# Side-chain replacements in a minibinder against a Paracoccus extensin-like domain

The binder covered a largely helical surface of the extensin-like C-terminal domain-containing protein from Paracoccus. Small and aliphatic side chains made up the middle of this surface, and charged and polar ones lined its rim. All structures and outcomes reported here came from a structural model and remain plausible but untested predictions.

Target sequence: MPPALAQAEFAVCRLALHALGVRFQPQPPIASDTDPACGIVRPVLLTDLGAGVAVDGAPVTTCQTALRLALWLRREVAPAAAALPGAPRVERIATGPGYQCRERVGDGSAKLSEHATGAAIDITGFGFSDGSRIDIASREAEGSMAEAFQKAVRHGACLYFTTVLGPGSNAAHDTHLHFDSAARKGGWRICE

Starting binder, 64 residues in four helices: MEFDESLFKYFSDEVIEKLISLALNDPEYDVDDIEELLFNVLKDKFGGDEARELAREILREALE

Folding the sequences together gives this model.
């Protein structure tokens, strides 16, 4: 991508985050001394997705990953929370760290994880205005609103990310949801 | 030097959706195109010279 196009894309994305009320801190470029494929040219550290939703984990991602997460919150997570008993508001999302220079977990490949470029985020749980929590877990045949909520927000993420994995995908994902924006040919998505 | 968040009140829902689409759908544009978008949003409220200066300021801060 030419530098002028990359600069404009970054600026537009940051304007969208600000207009949505997302709070973030620009970070110095990230590069790896051991793997030149790892890094983020213009990382952002997320602290709040707007709408009163704090982000635990201080994840570092690309701006576009942050923007997709903010849209998922507004369009999928908030409506799902409104269907829970008592209609509590989501006030907190727990995440992993975002950027990690490592290979993919659980598929046996030596391919670089999308976390290595800031294009991935792991979700571990949700906190609500009534003090309750829903942590990501295997919930086979639980028959609960926690199961319904978890499944709704998981599958809703497929509208915003090209890869969605979670409990049941493989053993590495039994306690979190994984979202990433890996390029997929032919409109292919992994929506598990 | 943080954004003047009060300027985002001039961004209609349509403008916000446009920004989201530009950010995620990877069409071709450069920094001058974004300055023009911001200028056009602001010009009816601030007059041409001030709107241009504000558009440049917003864009500069977005790049920091």
């Amino acid at each position: 991508m030419p530098p002028a196009l990359a600069q404009a894309e970054f600026a537009v994305c940051r304007l969208a985050l600000h207009a949505l009320g997302v709070r973030f801190q620009p970070q110095p470029p990230i590069a790896s001394d051991t793997d030149p494929a790892c890094g983020i040219v213009r990382p952002v550290l997320l602290t709040d997705l707007g709408a009163g939703v704090a982000v635990d984990g201080a994840p570092v991602t690309t701006c576009q990953t942050a923007l997709r997460l903010a849209l998922w919150l507004r369009r999928e997570v908030a409506p799902a929370a409104a269907a829970l008993p008592g209609a509590p508001r989501v006030e907190r999302i727990a995440t992993g760290p975002g950027y990690q220079c490592r290979e993919r977990v659980g598929d046996g490949s030596a391919k670089l994880s999308e976390h290595a470029t800031g294009a991935a985020i792991d979700i571990t749980g949700f906190g609500f205005s009534d003090g309750s929590r829903i942590d990501i877990a295997s919930r086979e045949a639980e028959g609960s609103m926690a199961e319904a909520f978890q499944k709704a927000v998981r599958h809703g993420a497929c509208l915003y990310f090209t890869t969605v994995l979670g409990p049941g995908s493989n053993a590495a994902h039994d306690t979190h949801l994984h979202f990433d924006s890996a390029a997929r040919k032919g409109g292919w998505r992994i929506c598990e | 030097m943080e954004f003047d968040e009060s300027l985002f009140k001039y961004f209609s829902d349509e403008v916000i959706e446009k920004l989201i689409s530009l950010a995620l759908n990877d069409p071709e544009y450069d920094v001058d195109d974004i300055e023009e978008l911001l200028f056009n949003v602001l010009k009816d409220k601030f007059g041409g010279d001030e709107a241009r200066e504000l558009a440049r300021e917003i864009l500069r801060e977005a790049l920091e």

The target's first helix presented Ala8, Ala11, Val12, Leu15, Ala16 and Ala19, and a neighboring helix added Leu67 and Leu71. Each design was built on and compared with the baseline, the best binder up to that point. All replacements were in the binder.

Design 1. L19P+V31P+E61A replaced Leu19, which lay against target Val12, Leu15 and Ala16; Val31, which met target Gln7 and Ala8; and Glu61, which grazed target Arg14. The design was predicted to bind far worse, and no reliable pose emerged. Proline lacks the amide hydrogen that a helix needs, so the two substitutions probably disturbed helices 2 and 3.

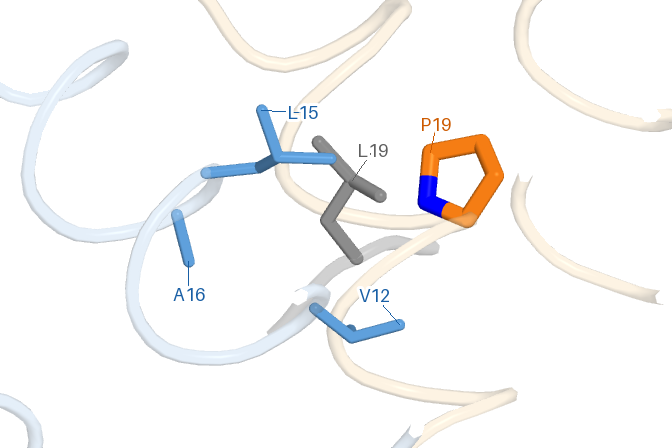
L19P laid onto the baseline pose near target Val12, Leu15 and Ala16, with the old side chain gray, the new one orange and target residues blue. In every panel, a dashed line is a polar contact in that particular model; the text counts only contacts that most of the models share.

Design 2. In F8L+L24H+D30T, Phe8 had covered target Leu15, His18 and Ala19, Leu24 had rested on target Gln64, Leu67 and Arg68, and Asp30 had brushed target Ala4, Leu5 and Ala8. By the score, the result was far inferior. Leu8 reached only target His18, His24 packed and hydrogen-bonded only with target Arg68, and Thr30 remained peripheral. The new hydrogen bonds apparently did not repay the lost nonpolar coverage.

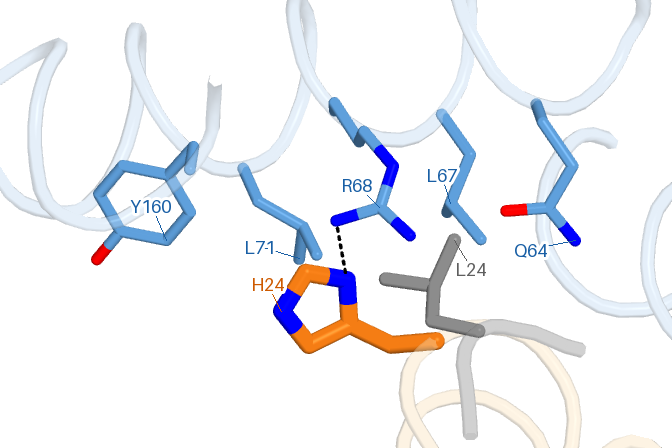
L24H among target Gln64, Leu67, Arg68 and Leu71.

Design 3. V31F+I58M+L63K altered Val31, beside target Gln7 and Ala8; Ile58, just within reach of target Leu15; and Leu63, against target Gln7 and Ala11. This design was predicted to bind better and became the baseline. Phe31 lay on target Ala8, Met58 stayed marginal, and Lys63 packed against target Gln7 while its backbone hydrogen-bonded to target Gln7 and Arg42. An aromatic ring may suit the flat surface over an alanine, but no replacement could be credited separately.

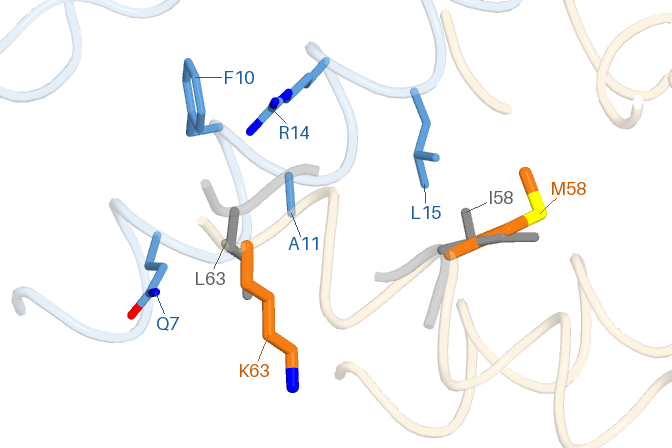
L63K and I58M near target Gln7, Ala11, Arg14 and Leu15.

Design 4. K63I exchanged the lysine that contacted target Gln7 and Arg42. The score was essentially unchanged, and the baseline was kept. Ile63 only skimmed the target, without the backbone hydrogen bonds, while binder Tyr29 and Ile34 gained contact with target Glu9 and Ala8, respectively. Neither those bonds nor the positive charge seemed essential.

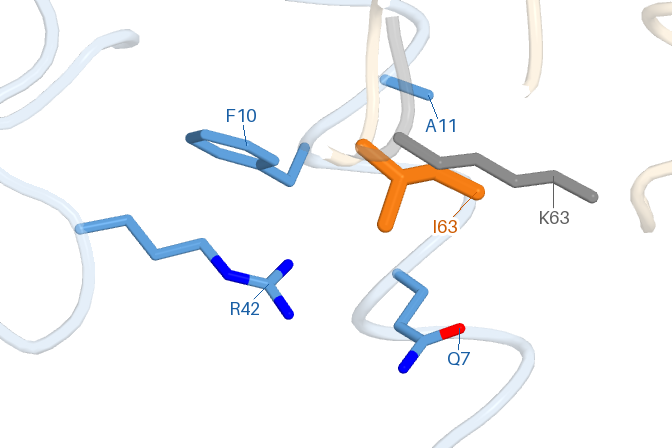
K63I beside target Gln7, Phe10, Ala11 and Arg42.

Design 5. E5D+L22P+E64K changed Glu5, at the edge of target His18; Leu22, on target Val12; and Glu64, whose backbone hydrogen-bonded to target Arg42. Predicted binding was much worse, and the model could not place the binder with confidence. A proline within helix 2 was the likeliest cause, although a lysine near target arginines might also have been unfavorable.

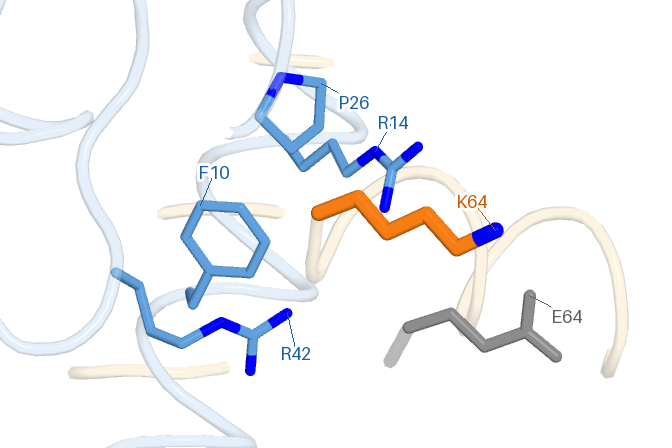
E64K laid onto the baseline pose near target Phe10, Arg14, Pro26 and Arg42.

Design 6. E17Q+F31Y+E64D replaced Glu17, the salt-bridge partner of target Arg75, along with Phe31 on target Ala8 and Glu64 at target Arg42. The design proved far inferior by the score. The binder adopted a different pose, in which none of the new residues held a lasting contact. Neutralizing Glu17 may have removed an anchor, and the tyrosine hydroxyl may have suited the alanine surface poorly.

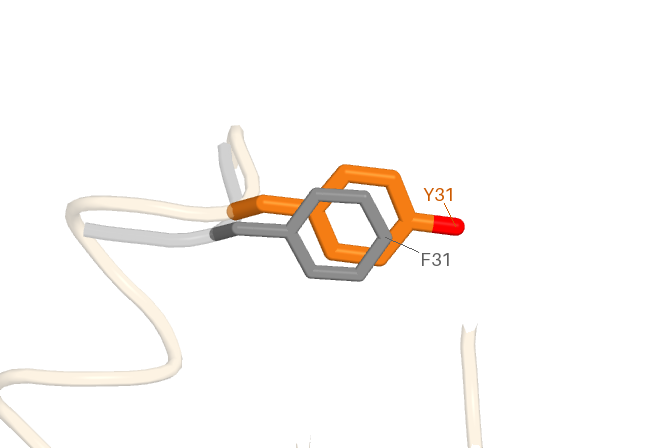
F31Y with the old binder laid onto the new pose and no target residue near enough to draw.

Design 7. K63M replaced the lysine lying against target Gln7 and bonded through its backbone to Gln7 and Arg42. It was predicted to bind about equally well, so Lys63 stayed. Met63 retained the packing on target Gln7 but not the hydrogen bonds. Together with design 4, this suggested a tolerant edge position.

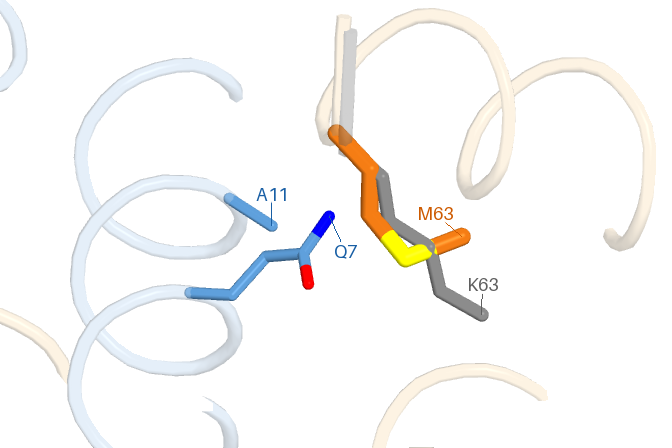
K63M next to target Gln7 and Ala11.

Design 8. L22M acted on the helix 2 leucine that touched target Val12. The design was superior by the score and was carried forward. Met22 still met target Val12, and binder Tyr29 and Ile34 gained target Glu9 and Ala8, respectively. The flexible, unbranched methionine may have let its neighbors settle closer. The same two gains had brought no benefit in design 4, however, so they were not a full explanation.

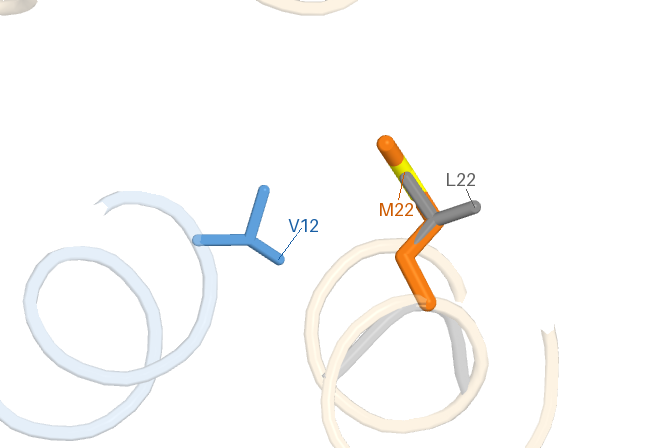
L22M at target Val12.

Design 9. F3I+E50R+E64Q changed Phe3, which spanned target Arg14, Leu15 and His18; Glu50, which had no persistent target contact; and Glu64, hydrogen-bonded through its backbone to target Arg42. Binding was predicted to be far worse. No dependable pose was obtained, so contacts offered no explanation. The charge reversal at position 50 might have destabilized the binder or opposed the target's arginines.

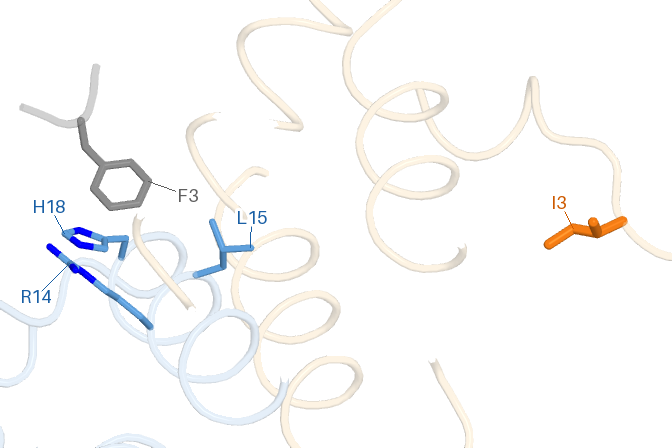
F3I laid onto the baseline pose by target Arg14, Leu15 and His18.

Design 10. In F11Q+I34P+K63E, Phe11 had grazed target Ala19, Ile34 had packed against target Ala8 and Val12, and the Lys63 backbone had bonded to target Arg42. The score marked this design as greatly inferior. The pose shifted: Pro34 lay on target Ala4 and Leu5, Gln11 and Glu63 made no stable contact, and binder Phe3 and Phe8 lost target His18. Binder Glu5 gained a salt bridge to target Arg14, but this apparently could not offset a likely distortion of helix 3.

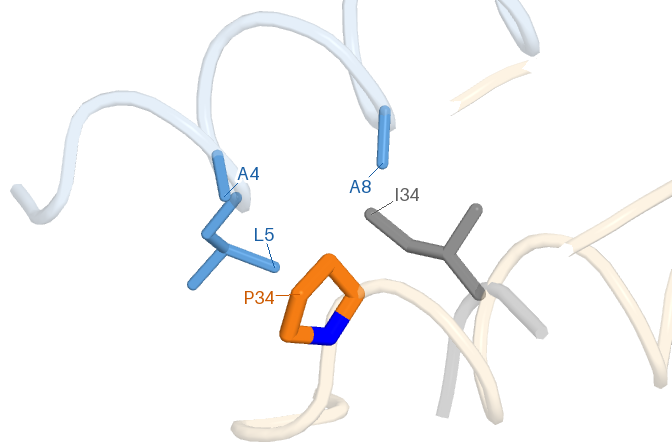
I34P near target Ala4, Leu5 and Ala8, with the old binder laid onto the new pose.

Design 11. F3I+D26E+E64Q replaced Phe3 on target Arg14, Leu15 and His18, Asp26, which had no consistent partner, and Glu64 at target Arg42. Predicted to bind better, it became the baseline. Ile3 touched only target His18, Glu26 stayed free, and the Gln64 backbone bonded to target Arg14. Binder Pro27 gained target Met1 and Glu9, and the Lys63 backbone regained target Gln7. Closer seating of the loop around Pro27 may have helped. Since design 9 shared F3I and E64Q, the contrast implicated E50R there, a benefit from D26E here, or both.

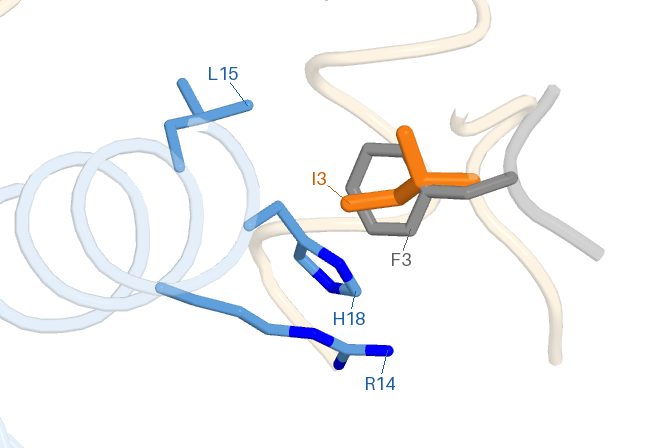
F3I beside target Arg14, Leu15 and His18.

Design 12. M1F+L24S+I34L changed Met1, which made no regular target contact; Leu24, on target Gln64, Leu67 and Arg68; and Ile34, on target Ala8 and Val12. The model predicted much worse binding. Phe1 and Ser24 found no steady partner, and Leu34 met target Val12 and Leu15. As in design 2, a polar residue at position 24 gave up target Leu67, a plausible source of the decline.

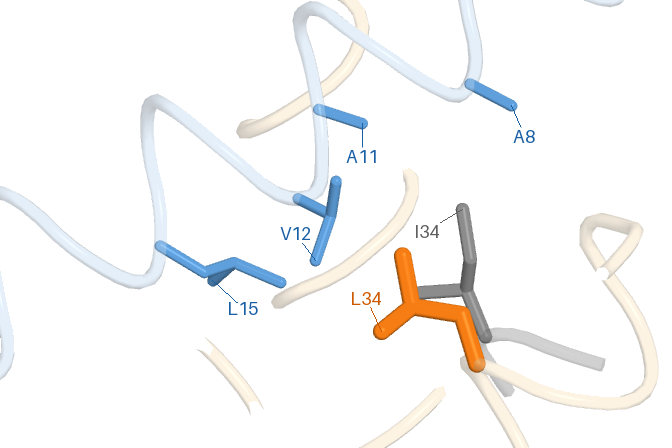
I34L among target Ala8, Ala11, Val12 and Leu15.

Design 13. F11M+E17T+A23I replaced Phe11 at the margin of target Ala19, Glu17 at target Arg75, and Ala23 against target Val12 and Cys13. This combination was far inferior by the score. Met11 stayed marginal, and Thr17 lost the salt bridge. Ile23 extended to target Glu9, Gln64 and Leu67, but binder Leu24 lost the latter two. The larger side chain probably crowded out its neighbor, compounding the missing charge pair.

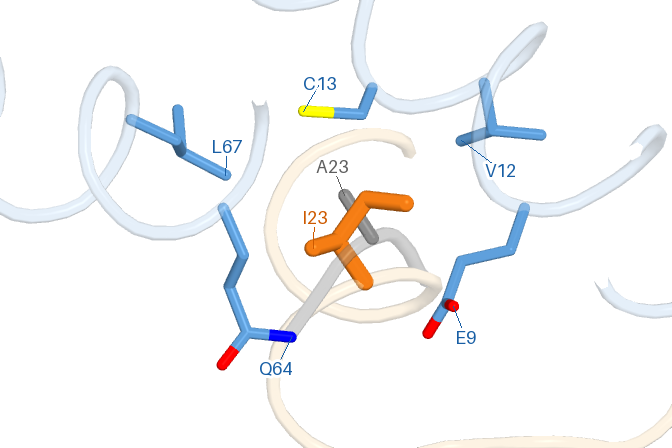
A23I among target Glu9, Val12, Cys13, Gln64 and Leu67.

Design 14. I16F+F31Y+E61R altered Ile16 on target Ala19 and Leu20, Phe31 on target Gln7 and Ala8, and Glu61, whose backbone bonded to target Arg14. It was predicted to bind far worse. Phe16 kept only target Ala19, and Arg61 merely approached target Arg14. Tyr31 preserved its packing and added a hydrogen bond to the target Gln7 backbone. Poor fit at position 16 and repulsion between the arginines were both possible causes.

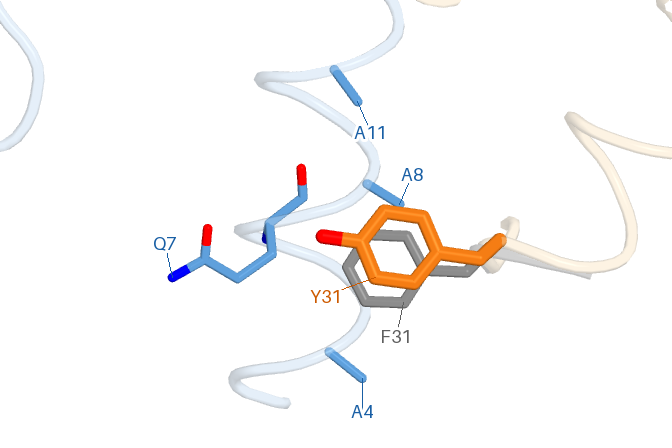
F31Y over target Ala4, Gln7, Ala8 and Ala11.

Design 15. I3Q replaced the isoleucine resting on target His18. The design was inferior by the score. Gln3 held no stable contact, binder Glu5 lost its hydrogen bond to target His18, and binder Pro27 lost target Met1 and Glu9. This single replacement suggested that a nonpolar residue here helped to seat the binder.

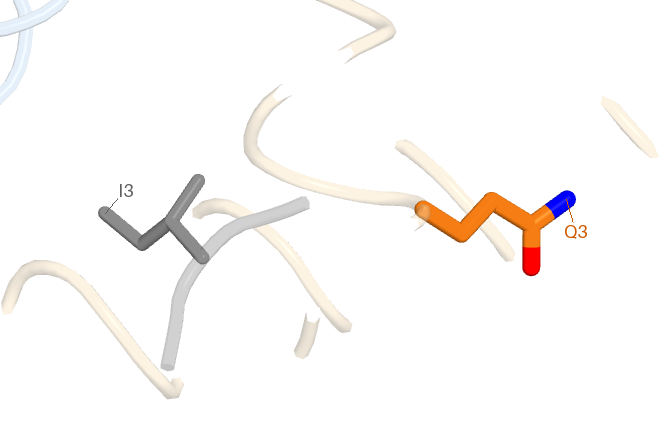
I3Q with the old binder laid onto the new pose and no target residue within drawing range.

Design 16. I3F+F31V+E61D changed Ile3 on target His18, Phe31 on target Gln7 and Ala8, and Glu61, bonded through its backbone to target Arg14. Worse binding was predicted. Phe3 and Val31, both starting residues, kept the same partners, but Asp61 lost contact. Binder Leu19 moved from target Leu15 and Ala16 to Val12, and binder Ile16 lost target Leu20. Helix 2 may have sat less well, though the responsible replacement was not identified.

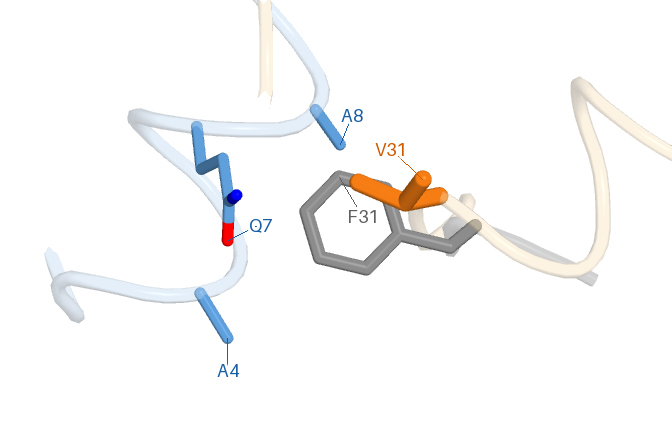
F31V next to target Ala4, Gln7 and Ala8.

Design 11 was the best overall, carrying F3I+L22M+D26E+V31F+I58M+L63K+E64Q. It was predicted to bind far better than the starting binder, with a confidently modelled interface.

Final sequence: MEIDESLFKYFSDEVIEKLISMALNEPEYDFDDIEELLFNVLKDKFGGDEARELAREMLREAKQ

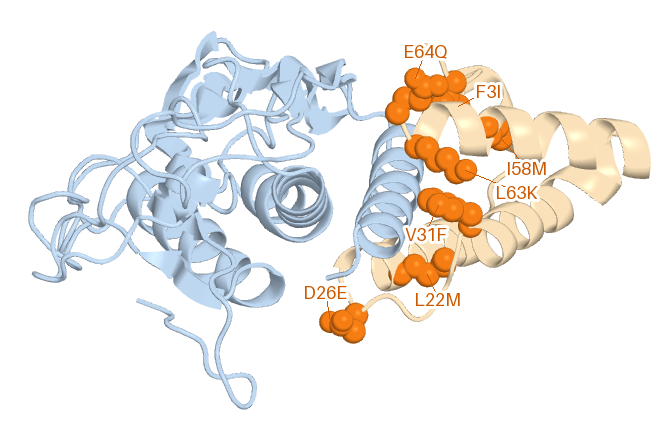
The final complex, with the target pale blue, the binder pale orange and side chains that differ from the start as orange spheres.

Overall, the predictions favored broad nonpolar coverage of the target's first helix. Binder Phe8, Ile16, Leu19 and Leu38 covered target Leu15, Ala16, Ala19 and Leu20, while binder Met22, Ala23, Tyr29, Phe31 and Ile34 covered target Ala8 and Val12. Binder Ile20 and Leu24 extended this surface to target Leu71 and Leu67. Single replacements supported methionine over leucine at position 22 and isoleucine over glutamine at position 3, and showed that position 63 accepted lysine, isoleucine or methionine. Combined replacements suggested, less firmly, a small residue at 23, leucine at 24, phenylalanine at 31, and glutamate at 17 and 61, facing target Arg75 and Arg14. The predictions disfavored designs with prolines in helices 2 and 3, polar residues at 3 or 24, or arginine at 50 or 61, and new hydrogen bonds did not rescue designs that gave up nonpolar packing.